Nanobody substitutions against a DUF2625 family protein

The target is a DUF2625 family protein from Actinomycetes.

Target sequence: MNRTADELANVADPVWPEMLRAVNSHDDARVIPLPRERGMRVLEALQVTARSALGALALNTGGLVVDHGWFRIFGGGGEGVPDLASVNSLPASGPPPALLVAQDVLGGQFAIDGGGLRLNPGAVCYLGPDTLTWGDLGIGHGQFVFSAIEGHLAEAFADLRWPGWEEEVSALAPGQGITLYPPPFSEEGRDIGKVHRRPAPMEELVLFYADAAAQLNERTDRECRTP

Starting nanobody, numbered sequentially along the chain: QVQLVESGGGLVQPGGSLRLSCAASGFKSGLNAMGWFRQDPGKEREFVAALNWNSGNTAYADSVKGRFTISRDNAKNTLYLQMNNPKPEDTAVYYCARNFFLTASGAYRRSGYWGQGTQVTVSS

Predicted starting complex, target first:
């Protein structure tokens, strides 16, 4: 049932031209370059068409760096941003329970709920360093991508930002994030403006918060599990 | 300027009903859950009900499930809480909140956008 990369790429009304226009309208956003052959491989592994935002990102970008670099939206991979296929272990035998699609500079993760998050199938959900639990954003991936490009997520993420964050974040390579000490999920780390900040590899941040979230979920599952 | 203005609080008899409103203004756009929290004197605010504005998905605290209903009016940018069959333990100051994410437990990232609150008193 797999379509070829050519069949997935060569579609009527691809979304990439609209997306590129949106990125080019904002000085705080840019496209990570991608060789075409890599984009074709990632698109084939995903099995989505270039009519979708997922397909457009996979085929035409290594990813997007938007909102001064706060959000790193996944595409075909590059500059330390993972590609949509590898980060999700694709291709796979069935649809994934959740599809990772972006990360933020603090190590927060964004995923489309495939049913496994038990929140809102088809919507983008966020796992943040402050809550260590998945939360439903209530929009699809396409709307998420355009909202991030256009700066429309700023109010939703204001509590994770500090005075001067724009300059500090824009100075980082896309494969870097910012570690916060004490961490935002702790009582002492609640005031983001007063914690110590330093650059760190993005992978280390993501793993740190994933481990912390897993430990919290294990405790919750033991205490509240109902057969 | 972002504003959340609650109204509709007051005295209600057990088994009656009351409808709270929260008018939101000054938001340009965004992905938001809106919801109701309540607070007894000397206690922390507790979650009551939330609605994800874009999807319409809702969550309720166990203590109010089946009695309270959250809803919205997109044209008026207004959130409602219909309180049916209130009990004396529902007596509290009710606060509207915005810019948080709906989770499986109802918990969310803390936002700085809160209203001033409206008192609901359920006679005993």
């Amino acid at each position: 049932m797999n379509r070829t990369a050519d069949e997935l790429a060569n579609v009527a009304d691809p979304v990439w031209p609209e997306m590129l226009r949106a990125v080019n309208s904002h000085d705080d956003a840019r496209v990570i370059p991608l060789p075409r052959e890599r984009g074709m491989r990632v698109l084939e592994a995903l099995q989505v068409t270039a009519r979708s935002a997922l397909g457009a990102l996979a085929l035409n970008t290594g990813g997007l760096v938007v909102d001064h670099g706060w959000f790193r939206i996944f595409g075909g991979g590059g500059e330390g941003v993972p590609d949509l296929a590898s980060v999700n272990s694709l291709p796979a035998s069935g649809p994934p329970p959740a599809l990772l699609v972006a990360q933020d500079v603090l190590g927060g993760q964004f995923a489309i709920d495939g049913g496994g998050l038990r929140l809102n199938p088809g919507a983008v959900c966020y796992l943040g360093p402050d809550t260590l639990t998945w939360g439903d954003l209530g929009i699809g991936h396409g709307q998420f991508v355009f909202s991030a490009i256009e700066g429309h997520l700023a109010e939703a993420f204001a509590d994770l930002r500090w005075p001067g964050w724009e300059e500090e974040v824009s100075a980082l390579a896309p494969g870097q994030g910012i570690t916060l000490y004490p961490p935002p999920f702790s009582e002492e780390g609640r005031d983001i403006g007063k914690v110590h900040r330093r650059p760190a590899p993005m992978e280390e941040l993501v793993l740190f918060y994933a481990d912390a979230a897993a430990q919290l979920n294990e405790r919750t599952d033991r205490e509240c599990r109902t057969p | 300027q972002v504003q959340l203005v609650e109204s509709g609080g007051g005295l209600v008899q057990p088994g009656g009903s009351l409808r709270l409103s929260c008018a939101a203004s000054g938001f340009k756009s965004g992905l938001n859950a809106m919801g109701w929290f309540r607070q007894d004197p000397g206690k922390e605010r507790e979650f009551v009900a939330a609605l994800n504005w874009n999807s319409g998905n809702t969550a309720y605290a166990d203590s109010v499930k089946g009695r309270f209903t959250i809803s919205r009016d997109n044209a008026k940018n207004t959130l409602y809480l219909q309180m049916n069959n209130p009990k004396p333990e529902d007596t509290a100051v009710y606060y509207c909140a915005r810019n948080f994410f709906l989770t499986a437990s109802g918990a969310y990232r803390r936002s700085g956008y809160w209203g001033q609150g409206t008192q609901v008193t359920v006679s005993s």

All structures and binding outcomes here are computed predictions, with no affinity measurements behind them.

Trial 1. Leu31, in the binder's CDR1 loop, packs against target Leu137 and Leu153. What does L31D do?

Prediction: Computed binding goes down, and the variant has no reliable placement on the target. A charged carboxylate is probably a poor partner for two hydrophobic leucines.

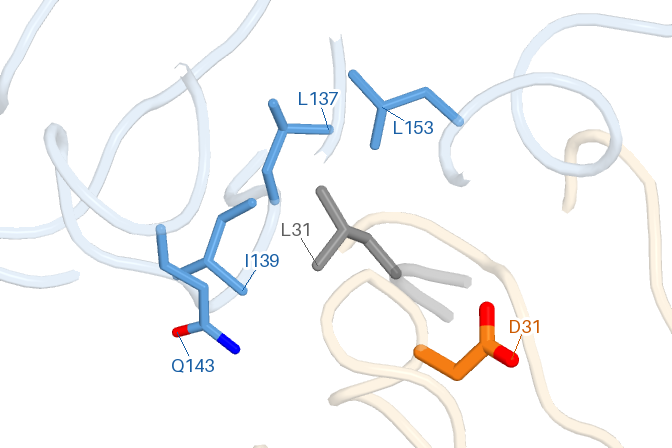
L31D near target Leu137, Ile139 and Leu153, with the old side chain gray, the new one orange and target residues blue. Each close-up shows one of several predicted models, with close polar atoms joined by dashes; the discussion ignores those that don't recur across predictions.

Trial 2. Binder Leu31 rests on those two leucines, while Leu102 in CDR3 makes a backbone-to-backbone hydrogen bond with target Asp136. How do L31Y and L102R fare together?

Prediction: The pair is predicted to be deleterious, and the docking becomes uncertain. Tyrosine may be too bulky at 31, or charge unwelcome at 102, but their effects cannot be separated.

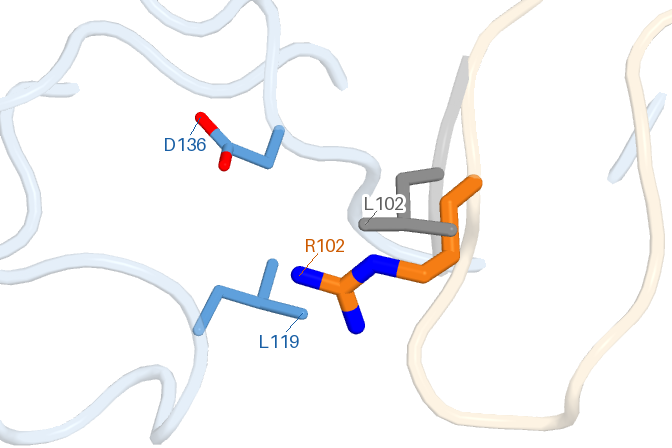
L102R with target Leu119 and Asp136.

Trial 3. Arg109 in CDR3 forms a salt bridge with target Asp130, hydrogen-bonds to the target's Ala156 backbone and lies against its Phe157 and Leu160. What follows from R109T?

Prediction: Predicted binding is essentially unchanged, so the working design keeps Arg109. Thr109 makes no lasting contact, but binder Arg110 takes up the Asp130 salt bridge and the Leu160 packing. The neighboring arginine apparently compensates for the loss.

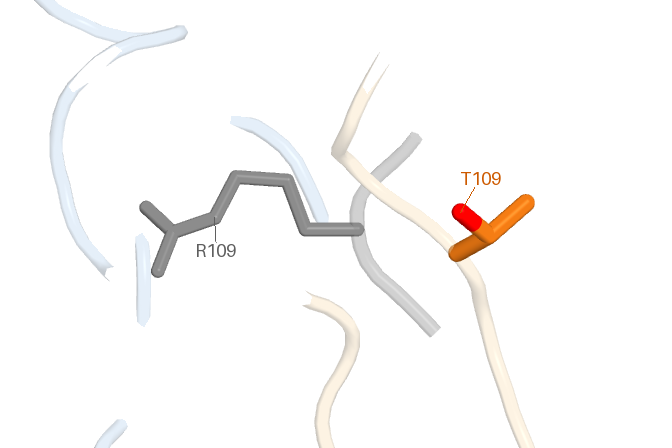
R109T, with the old binder laid onto the new pose.

Trial 4. Ala104 in CDR3 only grazes target Leu119 and Trp134. What is the effect of A104L?

Prediction: The variant is predicted to bind worse. No dependable model of the complex shows why, though a branched hydrophobic side chain may fit this spot poorly.

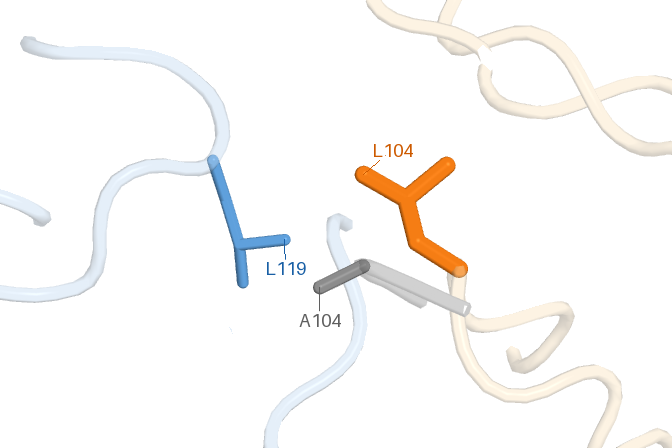
A104L beside target Leu119.

Trial 5. Asn52 in CDR2 hydrogen-bonds to the backbone of target Asp136. How does N52A compare?

Prediction: Predicted binding is reduced, and the binder's position is unresolved. Alanine's methyl group cannot form a hydrogen bond, which likely accounts for the loss.

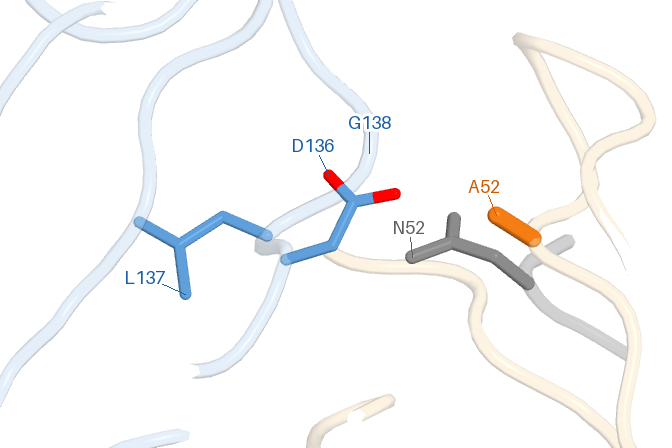
N52A with target Asp136, Leu137 and Gly138.

Trial 6. Ser55 in CDR2 brushes target Asn120, Asp136 and Gly138, and Arg110 in CDR3 sits near the like-charged target Arg190. What do S55V and R110H do together?

Prediction: Computed binding goes down, with no trustworthy pose. Any relief of charge repulsion seems to be outweighed, perhaps by losing serine's hydroxyl or arginine's reach. Either substitution could be responsible.

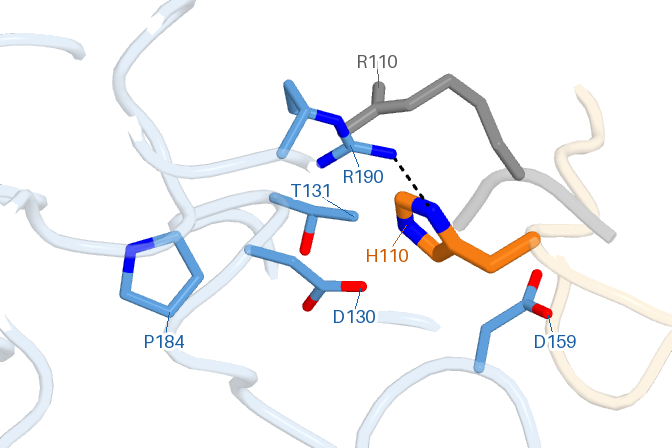
R110H with target Asp130, Asp159 and Arg190.

Trial 7. Binder Leu102 pairs with target Asp136 through their backbones. What happens with L102D?

Prediction: This substitution is predicted to be deleterious, and its contacts cannot be assigned. Aspartate retains the backbone groups, but may be repelled by Asp136. Alongside the variant containing L102R, this suggests that the position prefers an uncharged side chain.

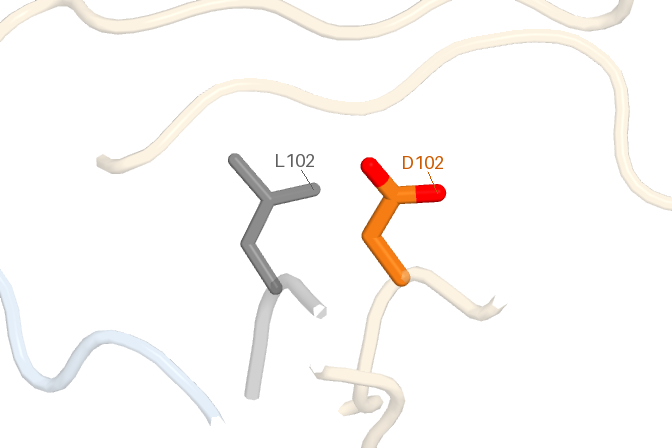
L102D, with the variant laid onto the earlier design's pose.

Trial 8. Binder Asn52 offers its hydrogen bond to the target's Asp136 backbone. How does N52W fare?

Prediction: The variant is predicted to bind worse and finds no convincing placement. Since both alanine and tryptophan fall short, the site probably needs asparagine's particular size and hydrogen-bonding geometry.

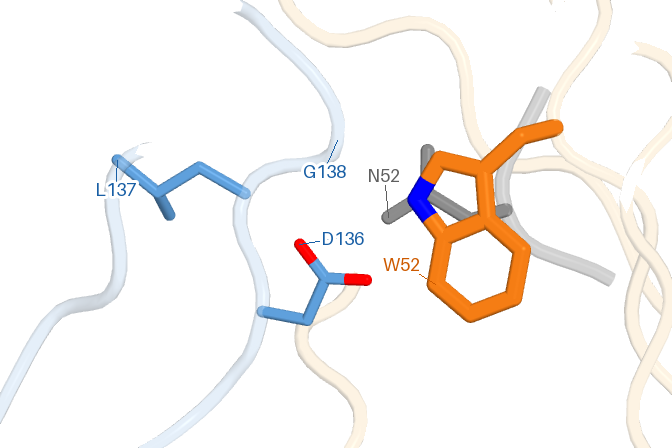
N52W with target Asp136, Leu137 and Gly138.

Trial 9. Phe27 in CDR1 has only marginal contact with target Glu155. What does F27H do?

Prediction: Predicted binding is reduced, and the pose is uncertain. That faint contact does not explain the result; phenylalanine might instead support the shape of CDR1.

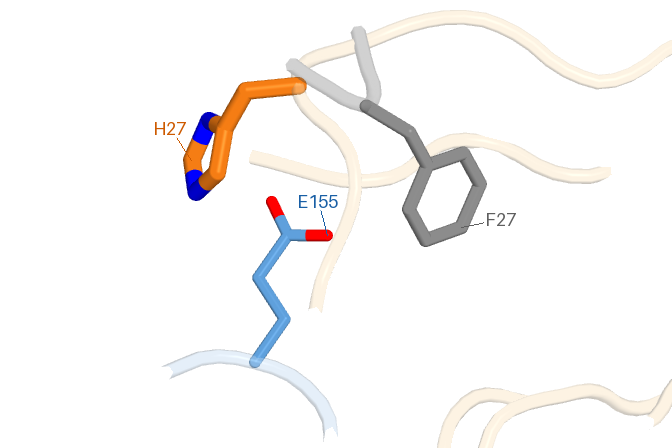
F27H near target Glu155, with the variant laid onto the earlier design's pose.

Trial 10. Binder Ser29 lightly touches target His152 and Glu155, binder Asn52 bonds to the target's Asp136 backbone, and binder Tyr108 skims target Thr131. What comes of combining S29D, N52G and Y108R, one in each CDR?

Prediction: Computed binding goes down, leaving no clear docking arrangement. Losing Asn52 is a plausible cause given the single substitutions there, and Asp29 might repel Glu155, but no one change is isolated.

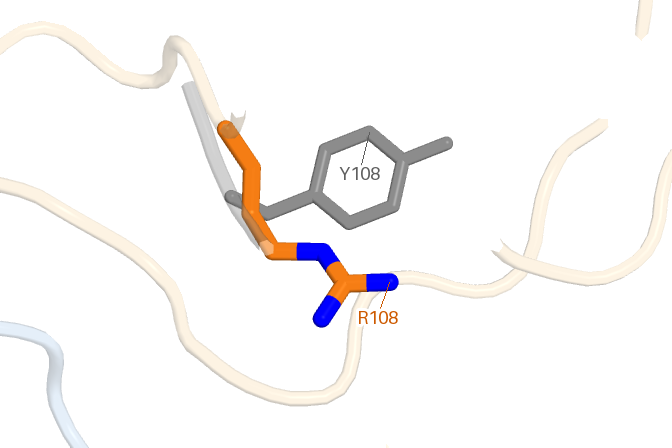
Close-up of Y108R.

Trial 11. Ser29 in CDR1 just reaches target His152 and Glu155, while Gly106 in CDR3 has no consistent target contact. How do S29Y and G106R perform?

Prediction: Together they are predicted to be deleterious, and the complex is poorly defined. Added bulk at either site, or the loss of glycine's flexibility, may disturb a loop.

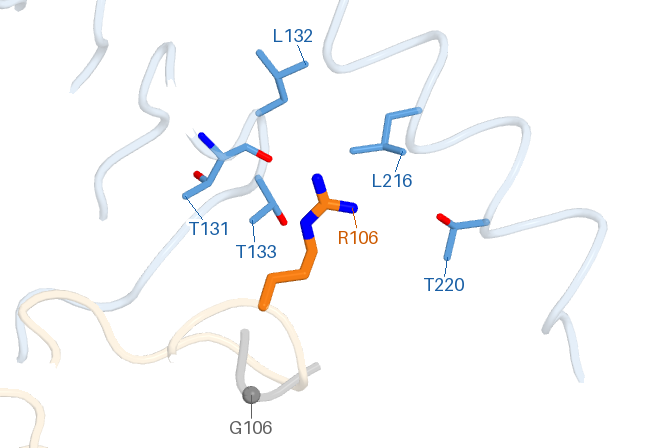
G106R near target Thr131, Leu132 and Thr133, with the variant laid onto the earlier design's pose.

Trial 12. The working design is still the starting nanobody, whose Leu31 packs against target Leu137 and Leu153. What does L31I do?

Prediction: Predicted binding is improved, and Ile31 enters the working design. It packs against target Leu137 and Ile139. The binder's Ser29 backbone gains a hydrogen bond to target Glu155, and binder Asn32 and Arg110 now rest on target Ala156 and Arg190, respectively. Unlike aspartate or tyrosine, isoleucine preserves leucine's size and nonpolar character, and its different branching probably seats the loop better.

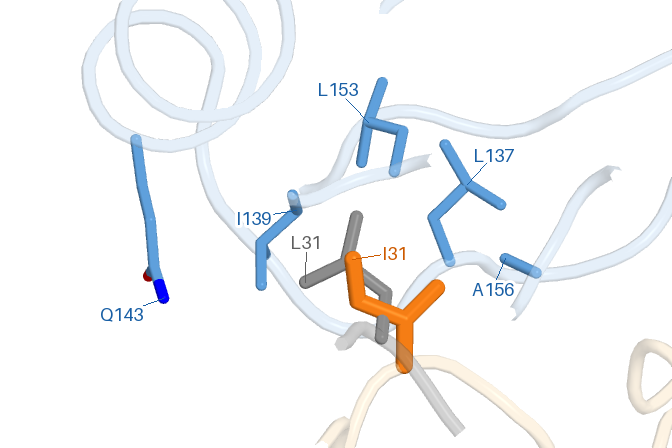
L31I among target Leu137, Ile139, Leu153 and Ala156.

Trial 13. Gly30 in CDR1 has no stable target contact, and Ala104 in CDR3 grazes target Leu119. What follows from G30S with A104R?

Prediction: Computed binding goes up, and both substitutions are carried forward. Ser30 hydrogen-bonds to target Ser147, and Arg104 to the backbone of target Leu117. Binder Phe100 gains packing against target Glu155 and Ala156, while binder Asn32 loses its Ala156 contact. Arginine's polar tip may supply what leucine at 104 cannot, though either new bond could account for the gain.

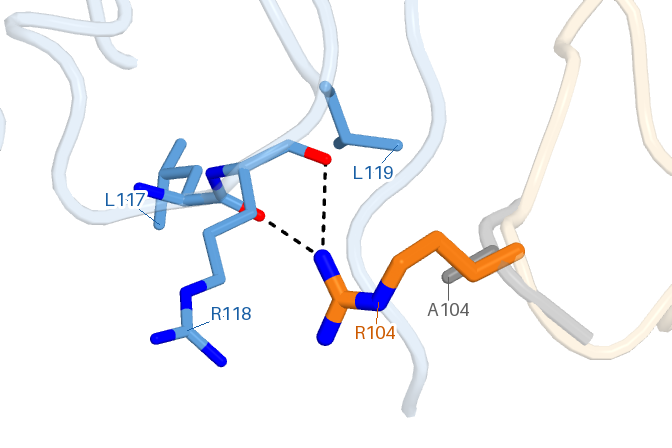
A104R with target Leu117, Arg118 and Leu119.

Trial 14. Ala33 in CDR1 makes no persistent contact with the target. What is the effect of A33Y?

Prediction: The variant is predicted to bind better and becomes the working design. Tyr33 hydrogen-bonds to target Asp136 and lies along Asp136, Leu137 and Gly138. The pose shifts: binder Asn32 and Asn52 now bond to the target's Gly138 backbone, and Asn32 packs against target Ile139. In exchange, the binder loses the bonds from its Ser29 to Glu155 and its Asn52 to Asp136, along with its Ile31 packing on Ile139. Tyrosine likely helps by offering this target loop both a broad ring and a hydroxyl.

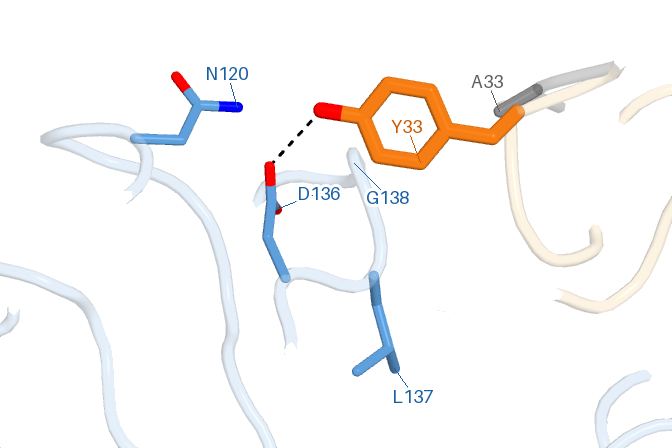
A33Y with target Asn120, Asp136, Leu137 and Gly138, the old binder laid onto the new pose.

Trial 15. In CDR3, Phe100 now only brushes target Asp136, while Ser105 and Gly112 have no regular target partners. How do F100L, S105G and G112K fare together?

Prediction: The combination is predicted to be beneficial, and all three are kept. Lys112 packs against target Asp159 and hydrogen-bonds to it through its own backbone. Leu100 still brushes Asp136, and Gly105 has no steady partner. Binder Arg110 gains packing on target Tyr126 and Leu160, while binder Arg104 trades its bond to target Leu117 for packing against target Arg118. A lysine beside an aspartate is a plausible contributor, but the other two substitutions may help by reshaping the loop.

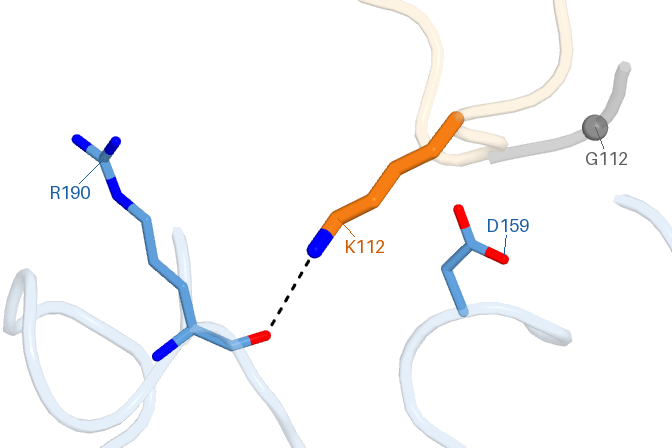
G112K with target Asp159 and Arg190, the old binder laid onto the new pose.

The best design overall carries G30S, L31I, A33Y, F100L, A104R, S105G and G112K. It is predicted to bind far better than the starting nanobody, with a confidently modelled interface.

Final sequence: QVQLVESGGGLVQPGGSLRLSCAASGFKSSINYMGWFRQDPGKEREFVAALNWNSGNTAYADSVKGRFTISRDNAKNTLYLQMNNPKPEDTAVYYCARNLFLTRGGAYRRSKYWGQGTQVTVSS

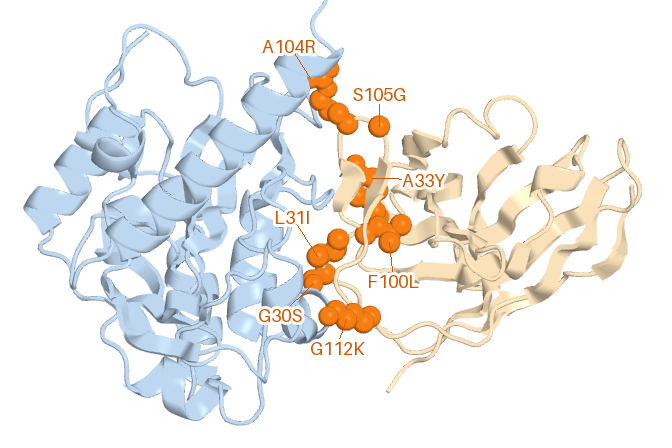
The final complex, with the target pale blue, the binder pale orange and side chains that differ from the start as orange spheres.

The predictions favor a binder that grips the target loop from Gly135 to Ile139 with both packing and hydrogen bonds. A compact hydrophobic isoleucine at binder position 31 meets target Leu137 and Ala156, and the binder's aromatic Phe101, never varied here, covers target Tyr126, Gly135, Leu137 and Phe157. Tyrosine at 33 bonds to target Asn120 and Asp136, asparagines at 32 and 52 bond to the target's Gly138 backbone, and leucine at 102 pairs its backbone with that of Asp136.

They also favor basic and polar side chains facing the target's acidic residues. In the final model, binder Arg110 forms a salt bridge with target Asp130, binder Arg98 and Asn99 engage target Glu155, and binder Lys112 lies against target Asp159. Binder Ser30, Arg104 and Lys112 are supported only as parts of combinations.

The predictions argue against aspartate at binder positions 31 and 102, replacing Asn52, leucine at 104 and histidine at 27.